The target is an acetyltransferase from an unclassified Arthrobacter, possibly a single domain of the full protein.

Target sequence: MTTISESIPPTAEALTLYAAVGWTAYTRDPARLERSLAGSHLVLTARDDAGTLLGLARTVSDGESICYLQDILVAPAARRSGIGRALLQDIRHRYQQCMFLALTTDAEGTPDATGSHPFYASMGFRRHADLGLAAFGLRP

The starting design is a minibinder of 63 residues: NDDEEEEELEELFRERLEIFAQALANVARDQPGDPELMAKVIAQAITQLLPLYLRMQAKKAAQ

Co-folded model of the target and the binder:
Amino acid sequence: MTTISESIPPTAEALTLYAAVGWTAYTRDPARLERSLAGSHLVLTARDDAGTLLGLARTVSDGESICYLQDILVAPAARRSGIGRALLQDIRHRYQQCMFLALTTDAEGTPDATGSHPFYASMGFRRHADLGLAAFGLRP
Amino acid sequence: NDDEEEEELEELFRERLEIFAQALANVARDQPGDPELMAKVIAQAITQLLPLYLRMQAKKAAQ
């Protein structure tokens, strides 16, 4: 039984989850992870009946014009359980009146894109270009 | 029933163990010079696994 809740997990649990998925950008700076979670508009956790943190999603949003899905991650051991879909469905419901839900993910042609692009497409997301948009980024 | 509860507890223990094993393996591979991070993940593993282990042992002792 997996329960999705709006909550910010203790940093030690979050670090373990981020480490389990291998996201070193976050595990190299735990204080930044802590501040990022605290500064998120929404943090959802997925936990089993014993309270194990199995998944997390977080957004940046004003609640009205834009919701940016910053992170969605599921522990590798729990990936076959539909947790990622449940997290994203909950976000879509909570932000259904927002003018735009956006994310960026793995570049086309990379190994990780093989799984992530079909997942987001199945959830109704379209490429930015198909919506008449281009995505620009800057690494400061 | 007791058999179903014991199987559920064992499955939960294995799931948590696998999560922590993967986290520890990733830290060792990707951040080998960060003993403080390793210690944090180990401490979290003990916090989450030891109670389950003790519950499993208590159920076996009661049989």
């Amino acid at each position: 039984m997996t329960t999705i809740s709006e909550s910010i997990p203790p940093t030690a649990e979050a670090l373990t989850l981020y480490a389990a998925v291998g996201w070193t950008a976050y595990t190299r700076d735990p204080a930044r992870l802590e501040r990022s979670l605290a500064g998120s508009h929404l943090v959802l956790t997925a936990r089993d009946d014993a309270g194990t943190l199995l998944g997390l999603a977080r957004t940046v949003s004003d609640g009205e014009s834009i919701c940016y899905l910053q992170d969605i991650l599921v522990a590798p051991a729990a990936r076959r359980s539909g947790i990622g879909r449940a997290l994203l469905q909950d976000i879509r419901h909570r932000y259904q009146q927002c003018m735009f839900l956006a994310l960026t993910t793995d570049a086309e042609g990379t190994p990780d894109a093989t799984g992530s692009h079909p997942f987001y497409a199945s959830m109704g997301f379209r490429r930015h270009a198909d919506l008449g948009l281009a995505a620009f980024g800057l690494r400061p | 029933n007791d058999d179903e509860e014991e199987e559920e507890l064992e499955e939960l223990f294995r799931e948590r163990l696998e999560i922590f094993a993967q986290a520890l393996a990733n830290v060792a591979r990707d951040q080998p010079g960060d003993p403080e991070l390793m210690a944090k993940v180990i401490a979290q593993a003990i916090t989450q696994l030891l109670p389950l282990y003790l519950r499993m042992q208590a159920k076996k002792a009661a049989q």

The site spans a helical surface of the target from A12 to R28, rich in alanine and threonine, a loop from D48 to T52, and a patch around A75 and A77. The binder meets it with two helices and the loop between them. All structures and effects described here are computational, so each verdict rests on a prediction and not on an assay. Each round mutates the parent, meaning the best design so far, and mutations are carried forward only when they improve on it.

## Round 1: K40I/Y53K

Both positions lie in binder helix 2, where K40 grazes target L15 and P30 and Y53 has no steady contact. K40I/Y53K is predicted to strongly favor binding to the target.

I40 packs against target A12, while K53 stays out of contact. Binder R16, F20 and V41 gain packing on target D48, T52 and T16 respectively, and binder Q22 loses target A20. A hydrophobic side chain probably suits the surface near target A12 better than lysine does, but the two mutations are not tested apart. Both are carried forward.

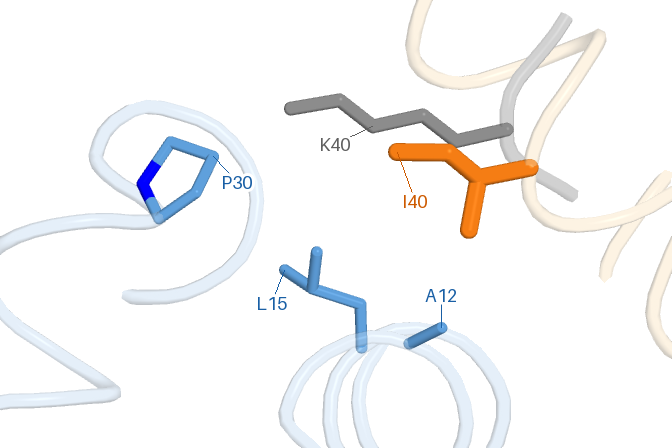
K40I beside target A12, L15 and P30, with the old side chain in gray, the new one in orange and target residues in blue. Only one of the repeated predictions is pictured each time, with dashes for its possible hydrogen bonds; the text counts only contacts that most of the models share.

## Round 2: V27P

V27, in binder helix 1, brushes target A19. By the model's reckoning, the V27P variant is a much weaker binder than the parent.

The variant cannot be placed on the target with confidence. Proline lacks the backbone NH that a helix needs, so it probably distorts this part of the binding face.

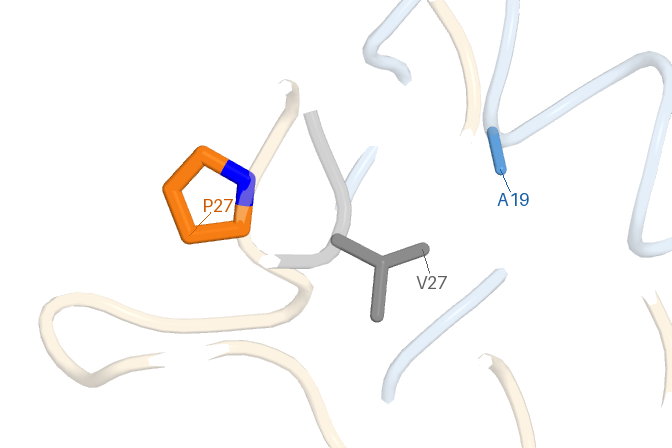
V27P near target A19, with the variant laid onto the parent's pose.

## Round 3: E15R

E15, in binder helix 1, lightly touches target A77, and in the starting design it lies near the negative charge of target D48. My guess is that E15R strengthens binding.

R15 forms a salt bridge with target D48. Binder R16 gives up its own bridge to that aspartate and hydrogen bonds to the backbone of target A50, on which binder L12 now packs. Turning repulsion into attraction is the likely benefit. E15R is carried forward.

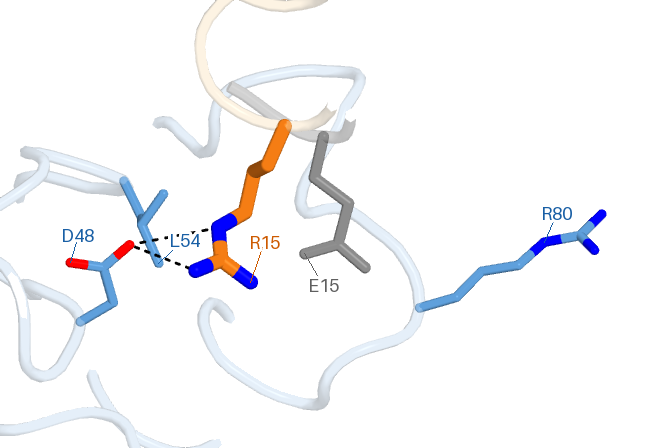
E15R with target D48, L54 and R80.

## Round 4: E6L

E6 sits early in binder helix 1 and makes no lasting contact with the target. E6L is predicted to have a roughly neutral influence on binding.

Leucine makes no steady contact either, which presumably explains the indifference. The parent keeps E6.

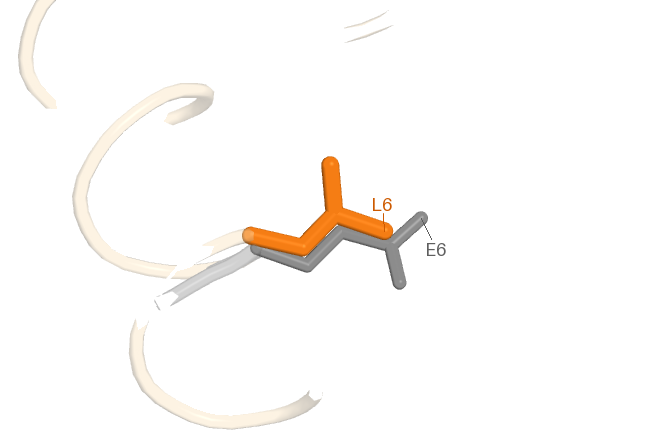
E6L, with no target residue near enough to be drawn.

## Round 5: Q44S

Q44, in binder helix 2, rests against target A12. The model rates the Q44S variant a weaker binder than the parent.

S44 only skims target A12 and T16, although binder A23 gains packing on that threonine. Serine seems too short to cover the surface that glutamine reaches.

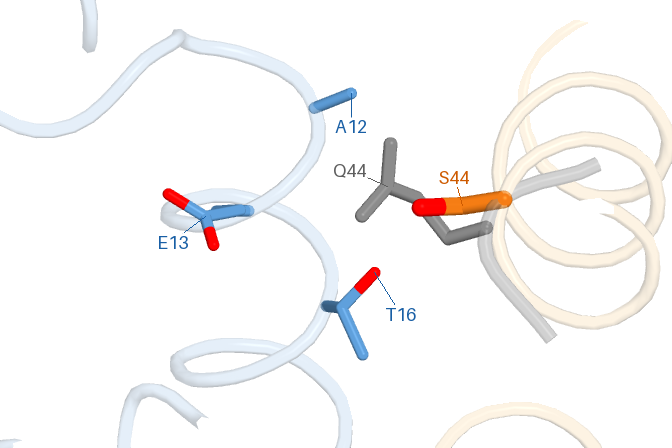
Q44S with target A12, E13 and T16.

## Round 6: I19V/V41T

Binder I19, in helix 1, packs against target A75, and binder V41, in helix 2, grazes target T16. I expect that I19V/V41T greatly weakens binding.

No reliable pose emerges. Valine trims a hydrophobic contact and threonine adds polarity at a nonpolar position, so either or both could be responsible.

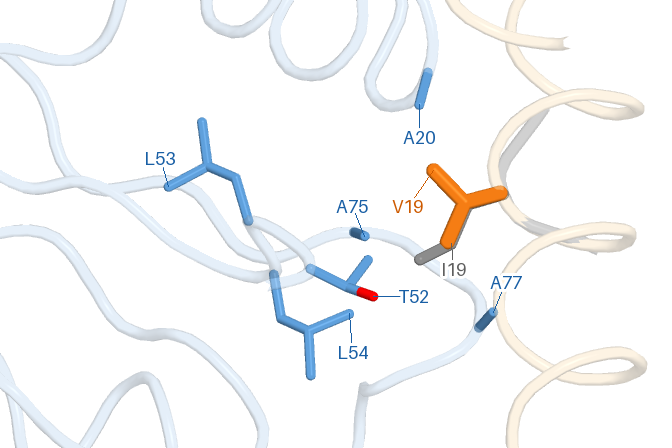
I19V with target A20, T52, L53, L54, A75 and A77.

## Round 7: L12K

L12, in binder helix 1, lies against target A50. Within this binding region, L12K is predicted to disfavor binding.

K12 keeps that contact and adds a salt bridge to target D49, while binder R15 gains packing on target L54 and A77. These contacts do not explain the decline, and they show that an added salt bridge need not improve a design.

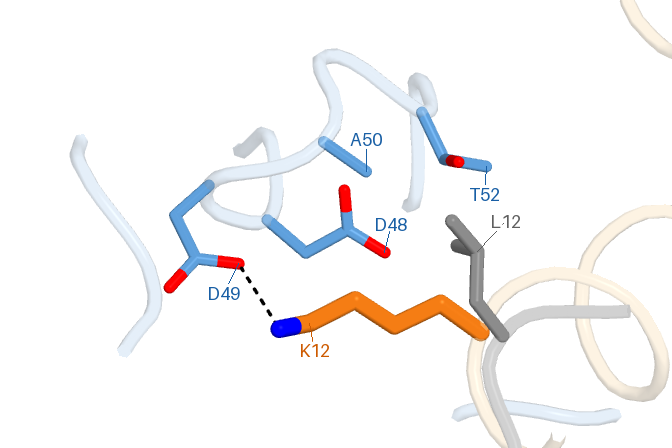
L12K with target D48, D49, A50 and T52.

## Round 8: R16W

R16, in binder helix 1, hydrogen bonds to the backbone of target A50 and both bonds to and packs against target T52. By the model's reckoning, the R16W variant is a far weaker binder than the parent.

W16 retains the contacts with target T52 but loses the backbone bond. The rigid, bulky ring may fit poorly beside this loop.

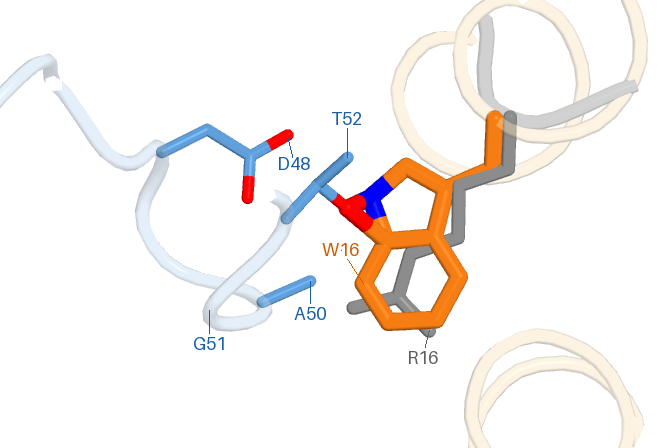
R16W with target D48, A50, G51 and T52.

## Round 9: N26F/V41H

Binder N26, in helix 1, hydrogen bonds to the backbone of target A19 and A20, while binder V41 just reaches target T16. My guess is that N26F/V41H weakens binding sharply.

F26 trades those bonds for packing on target A19, G22 and T24, and H41 meets target L15. Binder Q31 also loses its hydrogen bonds and packing with target T27. The missing polar anchors are a plausible cause, though the effect cannot be divided between the mutations.

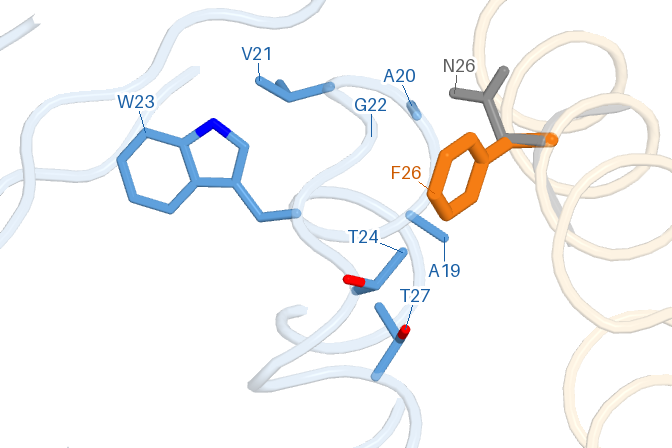
N26F with target A19 through T24, and T27.

## Round 10: R16K

Binder R16 holds the target loop through the A50 backbone and T52. R16K is computed to have an essentially neutral influence on binding.

K16 reproduces those contacts, with extra packing from binder L12 and R15 nearby. One flexible, positive side chain apparently substitutes for another here. The parent is unchanged.

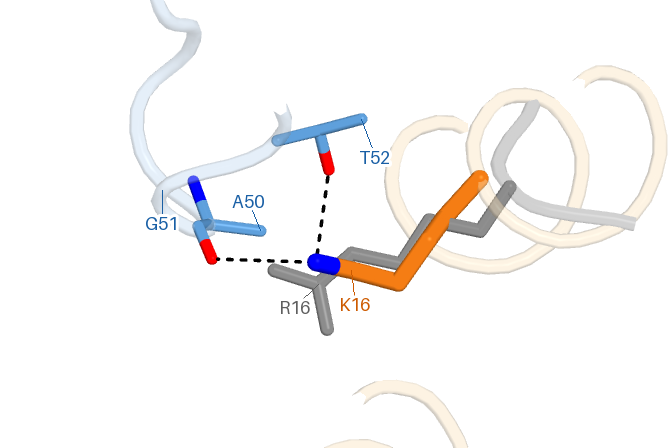
R16K with target A50, G51 and T52.

## Round 11: A23F

A23, in binder helix 1, nestles against target A19 and A20. As modelled, the A23F variant is a much weaker binder than the parent.

The prediction finds no convincing arrangement for the complex. Alanines facing each other let helices approach closely, and a phenyl ring probably has no room between them.

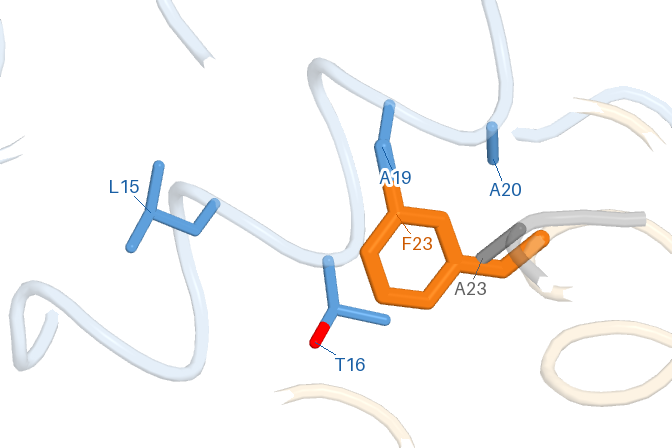
A23F with target L15, T16, A19 and A20.

## Round 12: N26Y

Binder N26, which bonds to the backbone of target A19 and A20, now changes alone. I expect that N26Y weakens binding.

Y26 lies against target A19, A20 and G22 without those bonds, while binder D30 gains a hydrogen bond to target T24. As with phenylalanine, aromatic packing seems a poor replacement for an amide that can bond to exposed backbone.

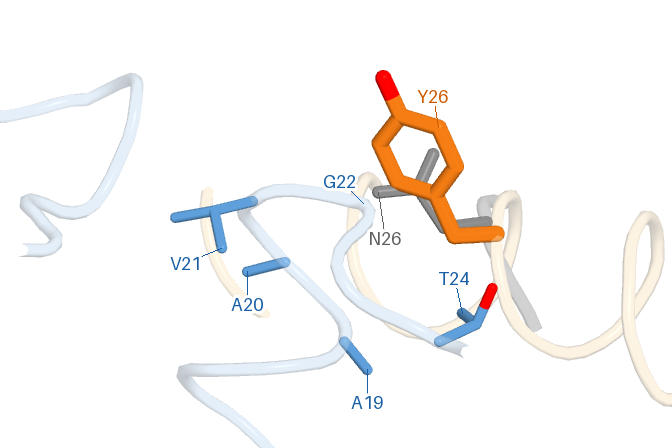
N26Y with target A19, A20, V21, G22 and T24.

## Round 13: L37F

L37, in binder helix 2, leans on target T27. L37F is predicted to strongly disfavor binding to the target.

F37 reaches target L15 and A19 as well as T27. However, binder Q31 loses its packing and backbone bond with target T27, and binder I40 loses target L15. The larger ring appears to make its contacts at its neighbors' expense.

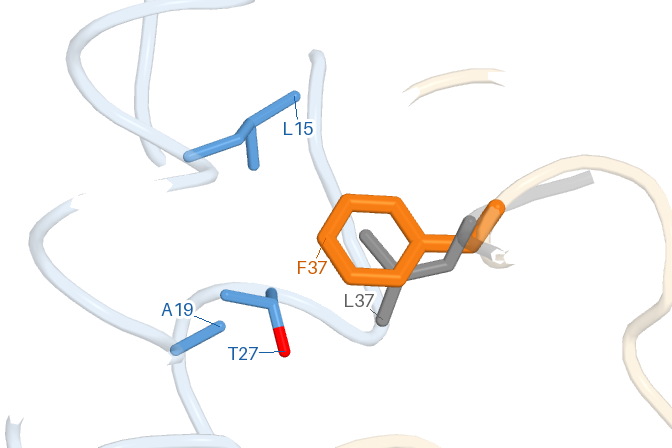
L37F with target L15, A19 and T27.

## Round 14: R15E/I19E

Binder R15 forms the salt bridge with target D48, and binder I19 sits on target A75. By the model's reckoning, the R15E/I19E variant is a far weaker binder than the parent.

E15 loses the bridge and only grazes target A77, while E19 still meets target A75. Binder R16 takes over the bridge, and binder L12 loses target A50. R15E undoes the gain of round 3, and a charge against a nonpolar patch may add a further cost, though I19E is not tested alone.

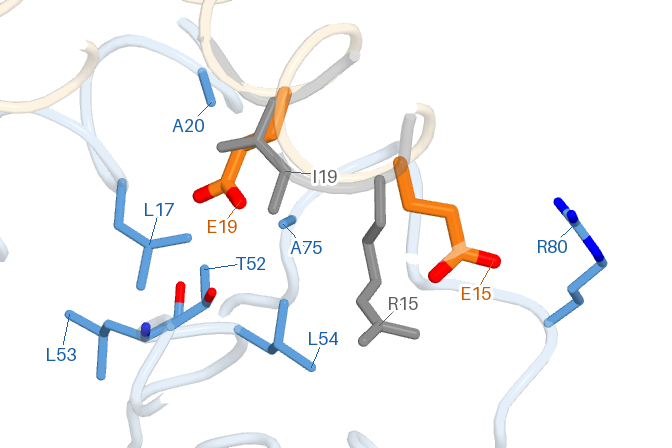
R15E/I19E with target L17, A20, T52, L53, L54, A75 and R80.

## Round 15: R16A

Binder R16 hydrogen bonds to target T52 and the A50 backbone, and also packs on that threonine. My guess is that R16A strengthens binding.

A16 hardly reaches target T52, but binder L12 gains packing on target D48 and D49, and binder R15 on target L54. Binder Q44 loses target A12. A small residue may let helix 1 settle against the loop, which would fit lysine being neutral and tryptophan costly. R16A is carried forward.

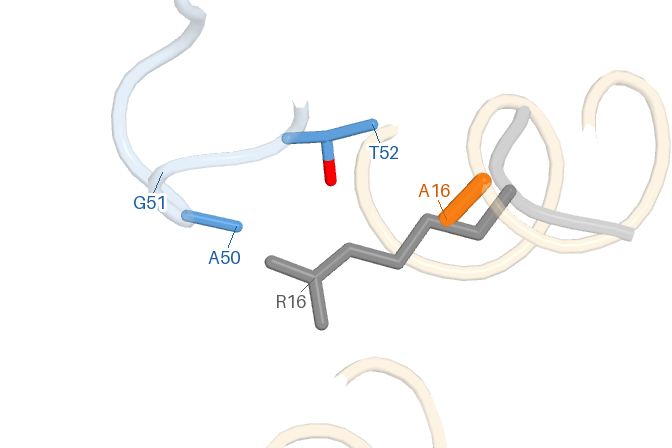
R16A with target A50, G51 and T52.

## Round 16: E18L

E18, in binder helix 1, makes glancing contact with target A77. E18L is predicted to have little influence on binding.

L18 packs against target A77, and binder Q44 regains target A12. The position may be too peripheral for added packing to matter. The parent keeps E18.

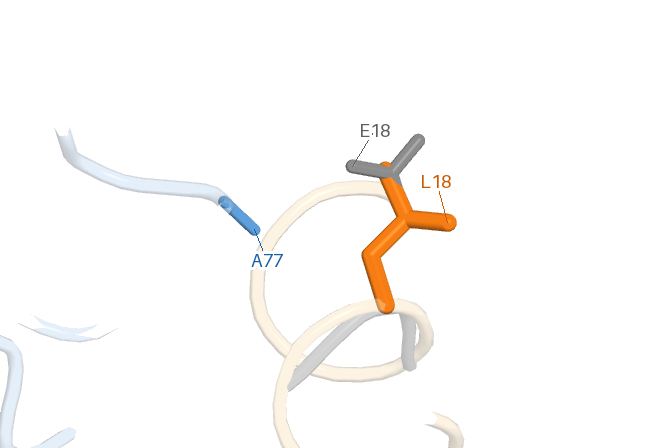
E18L with target A77.

## Round 17: A23L

In the current parent, binder A23 fits against target T16, A19 and A20. The model rates the A23L variant a much weaker binder than the parent.

As with phenylalanine, no dependable pose is found. An aliphatic and an aromatic replacement faring alike points to size as the likely problem.

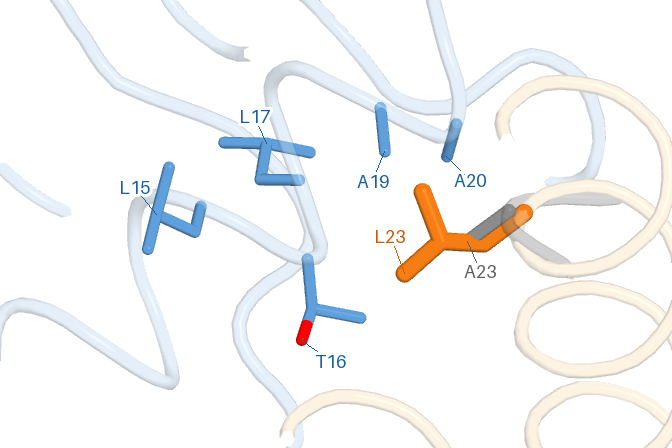
A23L laid onto the parent's pose, with target L15, T16, L17, A19 and A20.

## Round 18: L12I/V27F

Binder L12 covers target D48, D49 and A50, while binder V27 brushes target A19. I expect that L12I/V27F severely weakens binding.

The model cannot settle on a bound position. Isoleucine branches closer to the backbone and may fit the loop less well, and phenylalanine may crowd the target helix, but neither mutation is isolated.

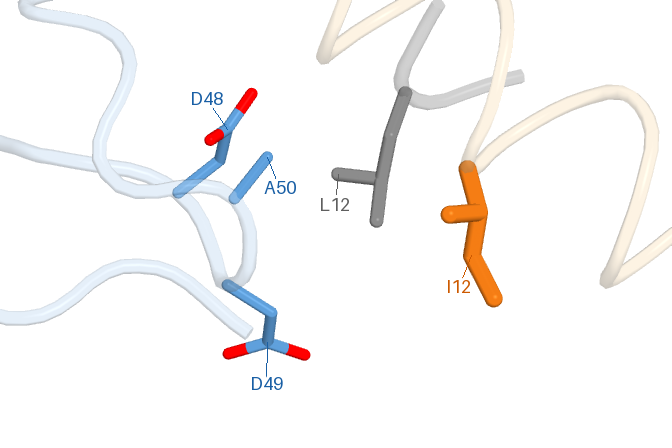
L12I laid onto the parent's pose, with target D48, D49 and A50.

## Round 19: D30N

D30, at the end of binder helix 1, rests on target T24. D30N is predicted to be about neutral for binding.

N30 keeps that contact, and binder Q44 regains target A12. The similar shape seems sufficient, with or without the charge. The parent keeps D30.

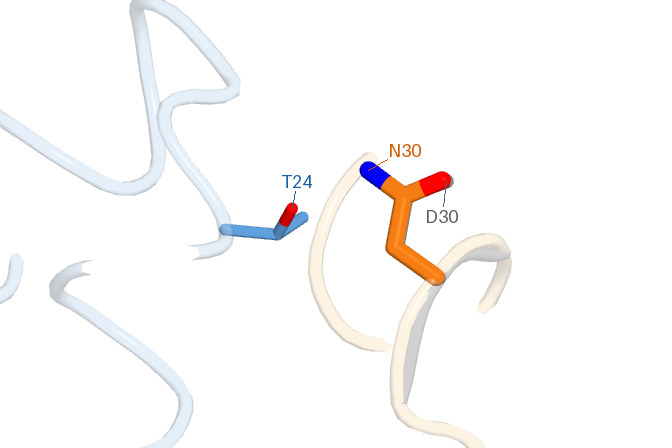
D30N with target T24.

## The final design and its interface

The best design is the round 15 variant, E15R/R16A/K40I/Y53K. It is predicted to bind far better than the start, and its interface is modelled with confidence.

Final sequence: NDDEEEEELEELFRRALEIFAQALANVARDQPGDPELMAIVIAQAITQLLPLKLRMQAKKAAQ

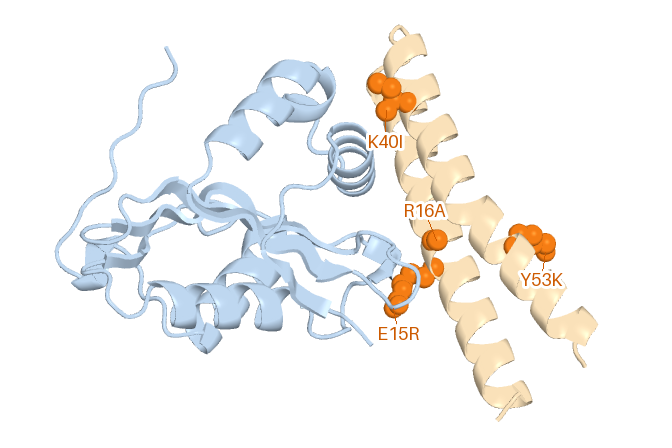
The whole final complex, with the target in pale blue, the binder in pale orange and the side chains that differ from the start as orange spheres.

At the target's acidic loop, the predictions favor arginine at binder position 15 to pair with target D48, leucine over lysine at position 12, and a small residue at position 16. In the final model, binder Q48 supplies the hydrogen bonds to target T52 and the A50 backbone that binder R16 once made, and binder L52 packs on target A50. Binder I19 against target A75 looks worth keeping, although that evidence comes from paired mutations.

Along the target's helical surface, the predictions favor a close fit held by hydrogen bonds. On the binder, that means alanine at 23, asparagine at 26, and an undisturbed Q31 bonding to target T27. In binder helix 2 they prefer leucine to phenylalanine at 37 and glutamine to serine at 44, and they favor isoleucine at 40, tested only together with Y53K. Binder positions 6, 18 and 30 tolerate the mutations tried.

The predictions argue against bulk at binder position 23, aromatic rings at 16, 26 and 37, proline at 27, and a negative charge facing target D48. They favor side chains that fit closely and preserve their neighbors' contacts over those that simply touch more of the target.